The target is a MafI family immunity protein from an unclassified Streptomyces.

Target sequence: MDPSHDADIHRIVDSLTRRAAARGLPHLNFLGSVRELVGTGEPDTAIDWLINGVNAFRLPMRHAEYARLLAIAELLDGPDSVTDIDPDLLIEDTDDA

Starting minibinder sequence: SEEEEESLEKLIALFKKSFSRLKEKIQILIKKAEEAGDNEEAEKLEKILDDMEETEHEFLEALKELLPEKIKERKEEANQ

Predicted starting complex, target first:
């Protein structure tokens, strides 16, 4: 488990948390669970749970965030779940990023 | 519409399947922590599992409450 992957996941979760707040979306205890799973040394499970929550609660993800998660998942030799994201949730990178 | 209802039911089924697989992964990790004598880790993982179950419950309840209203609204719009 590489700490730099942990940091990348934390940065993505932080971005998603800010996006949810900025858009007035329902909150999102699952993001806390993602952080905890990373903290326990389970980043592959954390990514699986993140994707499940994103799909379930319709939380938009930027293409750059998706690409980074996909790269991390490939390096972890692990979760196929990143490709399970609903493509309708992928949004353009905007100037408010 | 029947097509919208079917799509929502498929989404619910896919979420439940994915959620069930994730709960199984966490339960395996809990068992490993207990076998290693790491009760503090096991307790942290049990709390995460509880949060995941609460999340699933809230999501499914919200969807079930919205389903009849969504169909009703579509029917009224079509009637105009």
């Amino acid at each position: 488990m590489d700490p730099s992957h942990d940091a990348d996941i934390h940065r993505i979760v932080d971005s998603l948390t800010r996006r949810a707040a900025a858009r007035g979306l329902p909150h999102l205890n699952f993001l806390g669970s993602v952080r905890e799973l990373v903290g326990t040394g389970e980043p592959d499970t954390a990514i699986d749970w993140l994707i499940n929550g994103v799909n379930a609660f319709r939380l938009p993800m930027r293409h750059a965030e998706y690409a980074r998660l996909l790269a991390i998942a490939e390096l972890l030799d692990g979760p196929d779940s990143v490709t399970d994201i609903d493509p309708d949730l992928l949004i353009e990178d905007t100037d408010d990023a | 519409s029947e097509e919208e209802e079917e799509s929502l039911e498929k989404l619910i089924a896919l979420f439940k399947k994915s959620f069930s697989r994730l709960k199984e992964k966490i339960q395996i990790l809990i068992k490993k922590a207990e076998e290693a004598g790491d009760n503090e880790e096991a307790e942290k993982l049990e709390k995460i599992l509880d949060d995941m179950e609460e999340t699933e419950h809230e999501f499914l309840e919200a969807l079930k409450e919205l389903l009849p209203e969504k169909i009703k609204e579509r029917k009224e719009e079509a009637n105009q």

Every structure and every effect on binding here is a computational judgement of a modelled interface, not a measurement.

Weaker or stronger in prediction: the binder with p.Phe19Val?

Prediction: Neither. In the binder's first helix, Phe19 rests against target Trp49, and the smaller valine still reaches it, so an aromatic ring seems dispensable here. Binder Ser18 also gains a hydrogen bond to target Asn52. The template, meaning the best design so far and the basis of each mutant, remains the starting sequence.

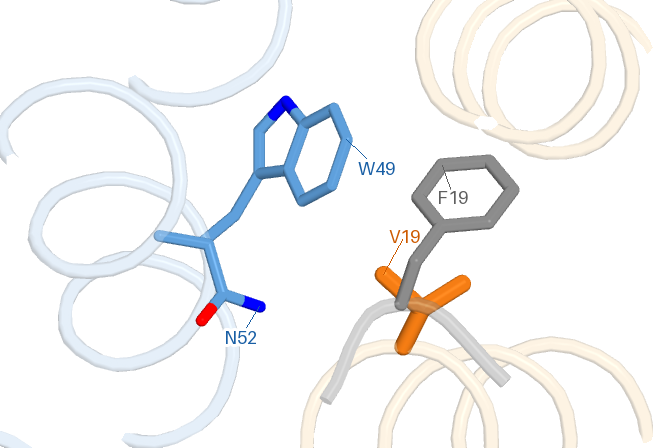
The p.Phe19Val site, with the old side chain in gray, the new one in orange, and target Trp49 and Asn52 in blue. Only one of the repeated predictions is pictured each time, with dashes for its possible hydrogen bonds; the text goes by what most predictions agree on, which may be fewer bonds.

What impact does p.Glu41Gln have on predicted binding strength?

Prediction: Binding strength increases. In the binder's second helix, Glu41 merely lies against target Thr40, whereas glutamine hydrogen bonds to that residue's backbone. An amide can donate a hydrogen bond where a carboxylate cannot, and removing a negative charge near target Glu42 may also help. Elsewhere, binder Ser18 gains a hydrogen bond to target Asn52, while binder Phe15 loses touch with it. The replacement enters the template.

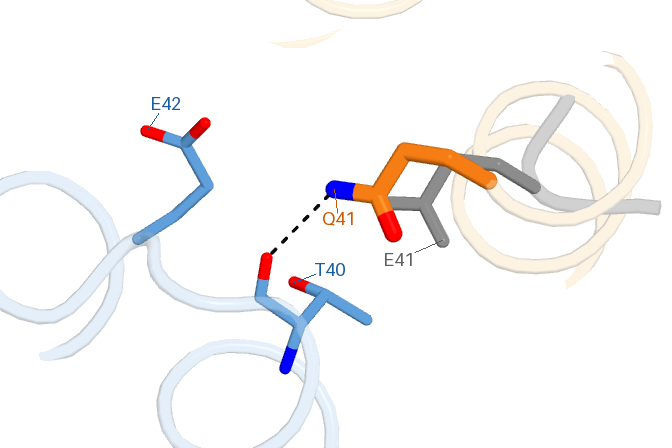
The p.Glu41Gln replacement beside target Thr40 and Glu42.

Is p.Leu22Asp together with p.Lys44Phe an upgrade?

Prediction: No, a downgrade. In the template, Leu22 of the first helix nestles against target Asp48, Trp49 and Asn52, and Lys44 of the second meets target Thr40. The mutant cannot be placed reliably on the target. A carboxylate next to target Asp48 and Trp49 plausibly brings repulsion and spoils nonpolar packing, but the two replacements cannot be judged separately. Neither is kept.

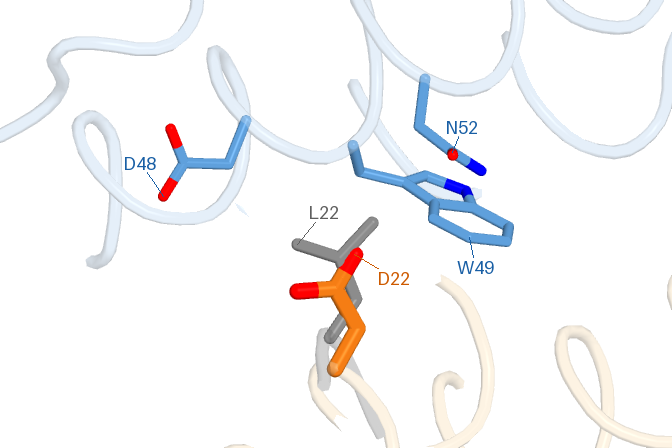
The p.Leu22Asp replacement, laid onto the template's pose, with target Asp48, Trp49 and Asn52.

Does p.Phe15Leu make this a better binder in the model?

Prediction: No, it is about the same. Phe15, in the binder's first helix, touches target Asn55 and Ala56, and leucine keeps only the Ala56 contact. Covering that small nonpolar side chain may be most of what this position needs to do. The template retains phenylalanine.

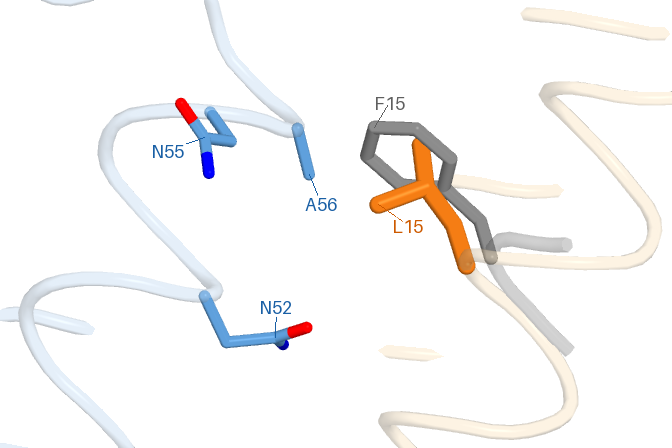
The p.Phe15Leu replacement with target Asn52, Asn55 and Ala56.

If you don't mind the question, do p.Phe19Leu and p.Leu29Asn reduce the binder's predicted hold on the target?

Prediction: No, the hold is essentially unaffected. Leucine at binder position 19 preserves the contact with target Trp49, as valine does. Farther along the first helix, Leu29 lies against target Glu42 and Thr45, and asparagine trades that packing for a hydrogen bond to Glu42. Target Asn52 gains contact with binder Phe15 but loses binder Ser18 and Leu22. These shifts may roughly cancel, and the template stands.

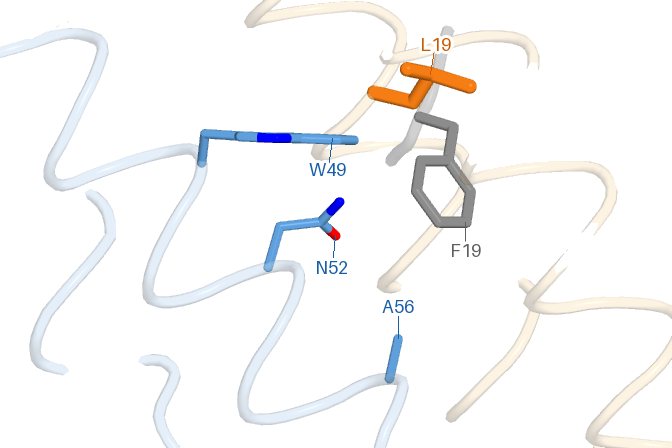
The p.Phe19Leu replacement with target Trp49, Asn52 and Ala56.

Is the binder with p.Gln41Asn and p.Ile48Lys expected to be weaker or stronger?

Prediction: Much weaker. In the template's second helix, Gln41 hydrogen bonds to the backbone of target Thr40, and Ile48 sits against target Glu36 and Leu37. No dependable binding arrangement emerges for the mutant. The shorter asparagine might fall short of the backbone, and lysine might disturb the nonpolar contact, but this pair alone cannot show which matters. Both are discarded.

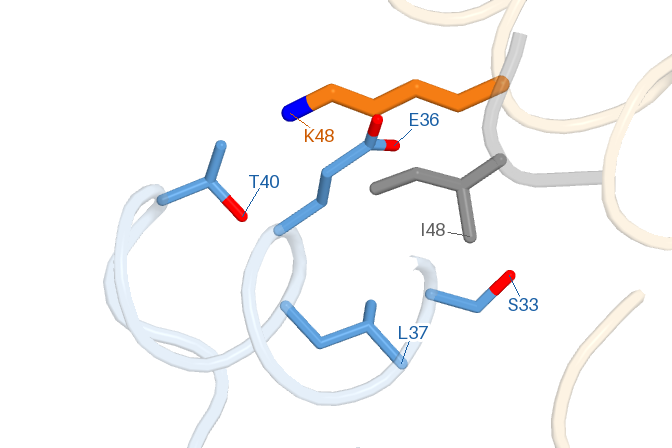
The p.Ile48Lys replacement of the double mutant, with target Ser33, Glu36, Leu37 and Thr40.

How does p.Ile48Lys alone affect computed binding strength?

Prediction: Binding strength decreases sharply. The binder's placement is again uncertain, so this replacement suffices for a large loss even with Gln41 intact. Target Glu36 might look like a partner for lysine, but the isoleucine also covers target Leu37. A likely explanation is that the site needs nonpolar bulk, and stripping water from a charged group there costs too much. The template keeps Ile48.

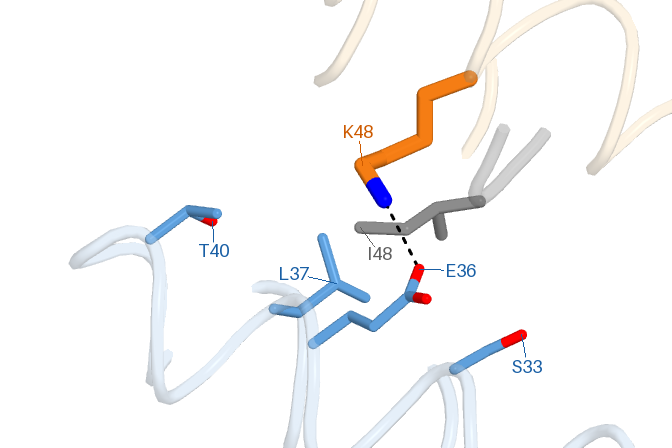
The single p.Ile48Lys replacement, with target Ser33, Glu36, Leu37 and Thr40.

Does p.Met52Leu count as an upgrade?

Prediction: No, a downgrade. Met52, in the binder's second helix, leans on target Trp49, and so does leucine, although binder Leu22 loses its contact with target Asn52. The contacts explain little here. Perhaps the flexible, unbranched methionine fits the indole ring better than a branched side chain can. Methionine stays.

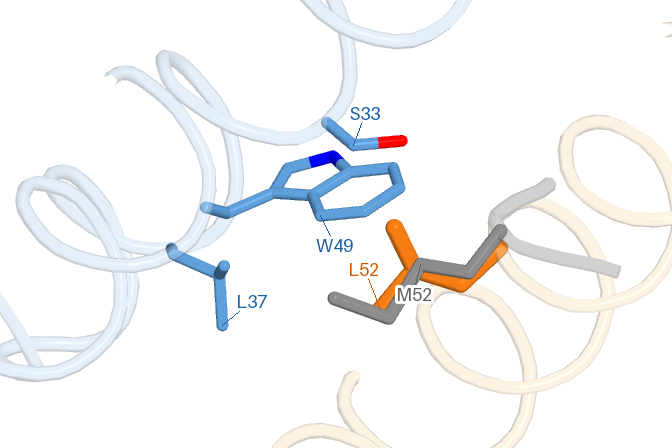
The p.Met52Leu replacement with target Ser33, Leu37 and Trp49.

Are p.Leu22Lys and p.Ile48Lys predicted to make a better binder?

Prediction: No, a far worse one. Two nonpolar binder residues become charged: Leu22, which meets target Asp48, Trp49 and Asn52, and Ile48, which meets target Glu36 and Leu37. The modelled complex is too uncertain to show new contacts. Since p.Ile48Lys is very damaging alone, this says little about lysine at position 22, except that it provides no rescue. The template is unchanged.

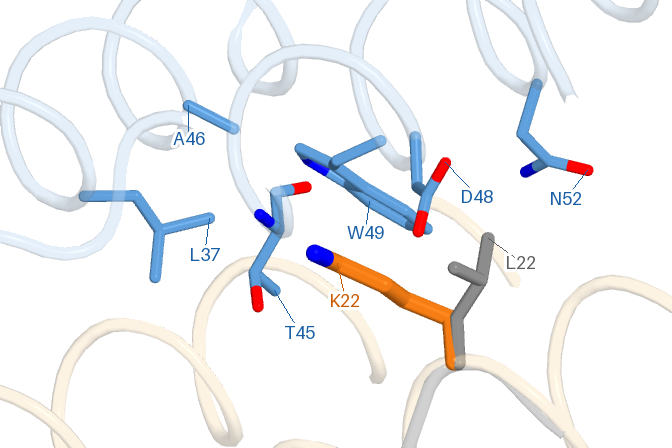
The p.Leu22Lys replacement, laid onto the template's pose, with target Leu37, Thr45, Ala46, Asp48, Trp49 and Asn52.

May I ask whether p.Glu58Gln loosens the binder's modelled hold?

Prediction: No, the hold becomes firmer. Glu58, in the binder's second helix, only grazes target Asn29, while glutamine settles against target His27. The two side chains are nearly the same size, which suggests that a neutral amide is easier to accommodate at this edge of the interface than a strongly hydrated carboxylate. Gln58 joins the template.

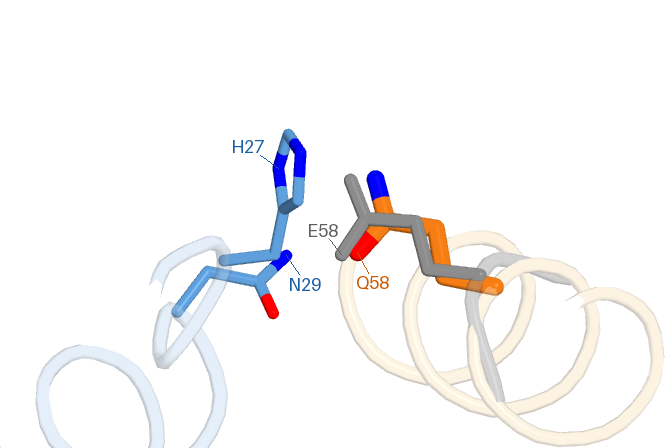
The p.Glu58Gln replacement near target His27 and Asn29.

Weaker or stronger, as computed: the binder with p.Leu22Val?

Prediction: Stronger. Valine keeps leucine's contacts with target Asp48 and Trp49 but gives up target Asn52, which gains a backbone hydrogen bond with binder Ser18. The smaller side chain may preserve the useful nonpolar packing while letting the first helix seat more comfortably. Val22 is carried forward.

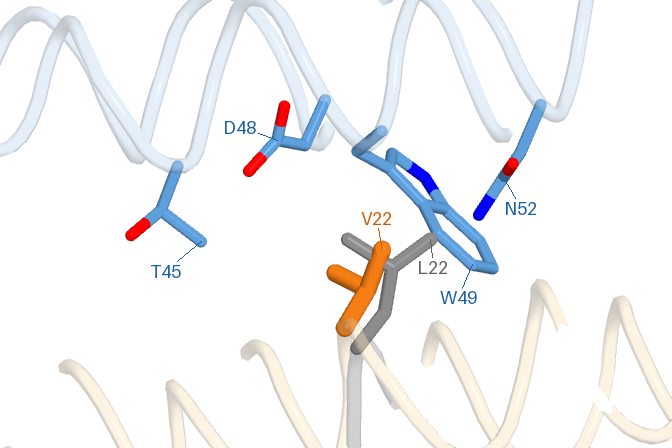
The p.Leu22Val replacement with target Thr45, Asp48, Trp49 and Asn52.

What is the impact of p.Leu45Val with p.Lys47Leu on expected binding strength?

Prediction: Binding strength decreases greatly. In the binder's second helix, Leu45 only brushes target Leu37 and Thr40, and Lys47 brushes target Glu36. Neither new residue makes a lasting contact. Binder Gln41 loses its hydrogen bond to target Thr40, binder Phe19 leaves target Asn52, and binder Phe15 shifts from target Asn55 to Asn52. One or both original residues may help position the helices, so light contact need not mean low importance. The template keeps both originals.

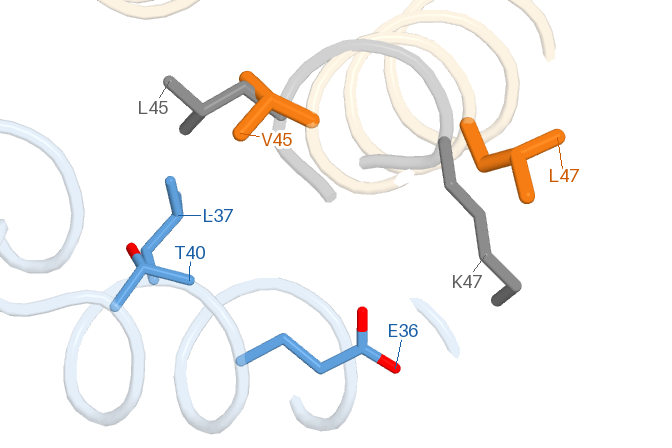
The p.Leu45Val and p.Lys47Leu replacements with target Glu36, Leu37 and Thr40.

Is the combination of p.Gln41Arg and p.Arg74Tyr an upgrade?

Prediction: Yes, an upgrade. Binder Arg41 retains the hydrogen bond to the backbone of target Thr40 and adds a salt bridge to target Glu42. Position 74, in the binder's third helix, has no stable target contact before or after. Binder Asp51 gains a backbone hydrogen bond with target Asn29. Target Asn52 now packs with binder Phe15 and Ser18, losing binder Phe19 and the backbone bond with Ser18, and Phe15 leaves target Asn55. The salt bridge is an appealing explanation, but no mutant isolates it. Both replacements enter the template.

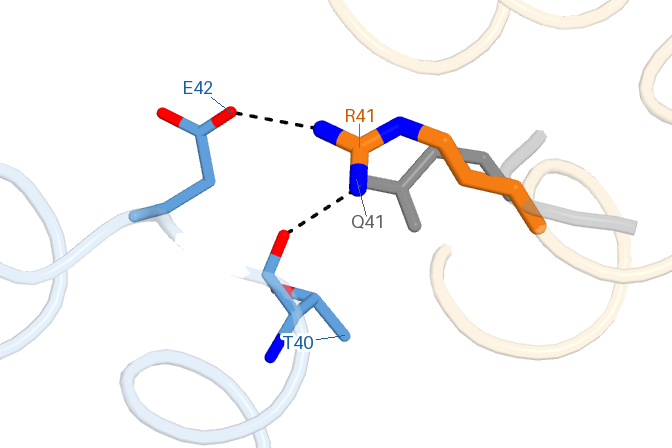
The p.Gln41Arg replacement with target Thr40 and Glu42.

Does p.Thr55Ser give a better predicted binder?

Prediction: No, a much worse one. Thr55, in the binder's second helix, hydrogen bonds to target Asn29 and fits against target Trp49 and Phe57. Serine only skims these residues and target Phe30. Hydrogen bonds between binder Ser18 and target Asn52, and between binder Asp51 and target Asn29, also disappear. Serine lacks just a methyl group, which probably fills space among the aromatic rings and orients the hydroxyl. Threonine remains.

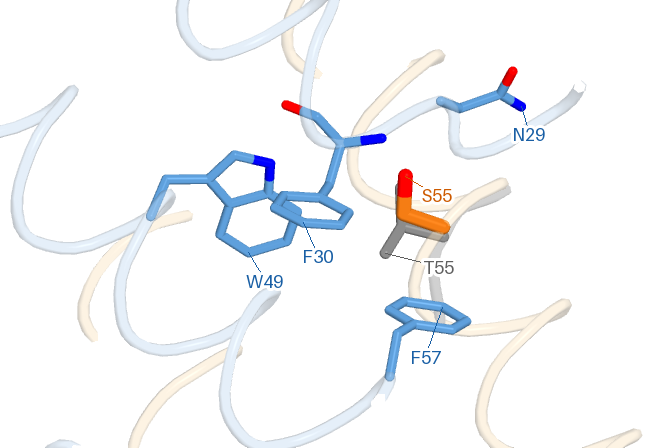
The p.Thr55Ser replacement among target Asn29, Phe30, Trp49 and Phe57.

Forgive my asking, but do p.Ser18Gly and p.Asp38Asn lessen the expected hold on the target?

Prediction: No, the hold grows firmer. In the binder's first helix, Ser18 both touches and hydrogen bonds to target Asn52, which glycine scarcely reaches. Binder position 38 lies in a loop and makes no persistent target contact in either form. Binder Leu11 newly meets target Arg58. The contacts do not readily explain the gain, which could reflect a small shift of the helix or less negative charge facing an acidic target. Both replacements are kept.

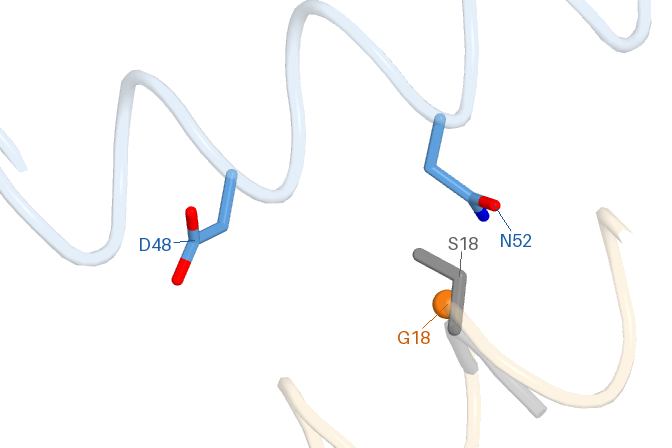
The p.Ser18Gly replacement with target Asp48 and Asn52.

Does the binder with p.Leu29Asn come out weaker or stronger in the model?

Prediction: Weaker. Asparagine keeps leucine's contact with target Glu42 and adds a hydrogen bond to it. Binder Lys44 gains contact with target Thr40, but binder Leu11 loses target Arg58. A hydrogen bond that competes with water may be worth little. The same replacement is tolerated alongside p.Phe19Leu in an earlier template, so its cost seems to depend on the surrounding sequence. Leu29 stays.

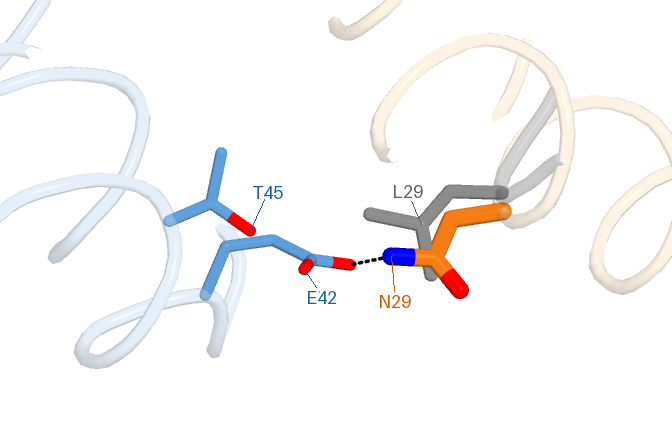
The p.Leu29Asn replacement with target Glu42 and Thr45.

What effect do p.Leu11Asn and p.Lys75Leu have on predicted binding strength?

Prediction: Binding strength is about unchanged. In the binder's first helix, position 11 exchanges packing against target Arg58 for a hydrogen bond to the backbone of target Ala56. Position 75, in the third helix, has no consistent target contact either way. Binder Thr55 loses touch with target Phe30, and binder Gln58 loses a hydrogen bond to the backbone of target His27. Gains and losses may balance, and neither replacement is adopted.

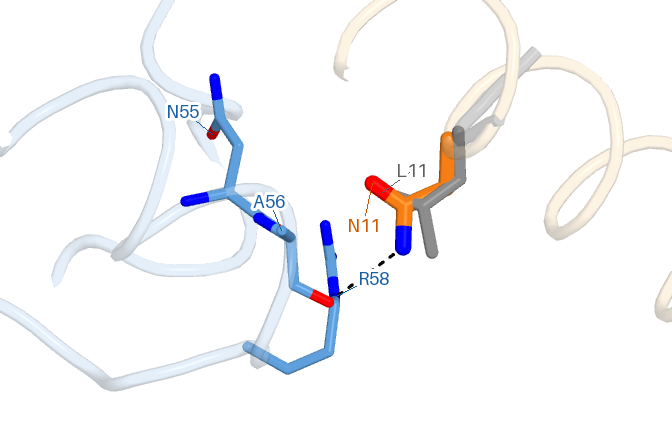
The p.Leu11Asn replacement with target Asn55, Ala56 and Arg58.

The best design carries p.Ser18Gly, p.Leu22Val, p.Asp38Asn, p.Glu41Arg, p.Glu58Gln and p.Arg74Tyr. It is predicted to bind far better than the starting design, with a confidently modelled interface.

Final sequence: SEEEEESLEKLIALFKKGFSRVKEKIQILIKKAEEAGNNERAEKLEKILDDMEETEHQFLEALKELLPEKIKEYKEEANQ

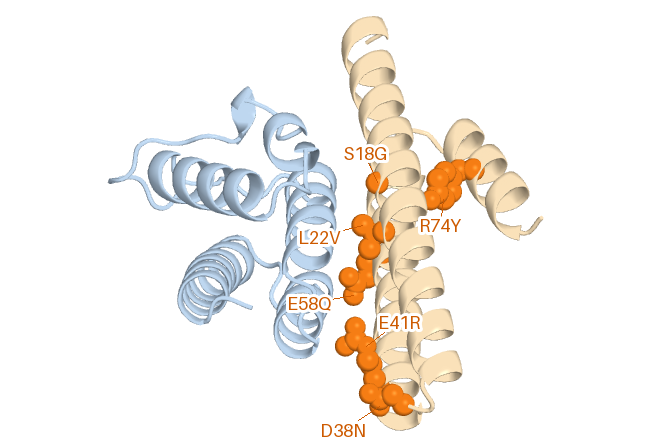
The whole final complex, with the target in pale blue, the binder in pale orange, and side chains that differ from the start as orange spheres.

The predictions favor a binder that surrounds target Trp49 with nonpolar side chains, here Phe15, Phe19, Val22 and Met52. Fit appears to matter more than bulk: binder positions 15 and 19 tolerate smaller nonpolar residues, while valine at 22 and methionine at 52 each outperform leucine. Binder Thr55 supplies both a hydroxyl for target Asn29 and a methyl for the neighboring aromatic rings, and binder Ile48 covers target Glu36 and Leu37. Binder Phe59 and Ile26 extend the nonpolar surface, though neither is varied.

Around this core, the predictions favor neutral or positive side chains over glutamate at the positions tried: glutamine at binder position 58, beside target His27, and a long hydrogen bond donor at binder position 41, where arginine reaches both target Thr40 and Glu42. Binder Arg21 and Lys25, also unvaried, form salt bridges with target Asp48.

The predictions argue against lysine at binder position 48, serine at 55, and the joint replacement of Leu45 and Lys47 with valine and leucine. More tentatively, they disfavor charge at 22 and asparagine at 29, where an added hydrogen bond brings no computed gain.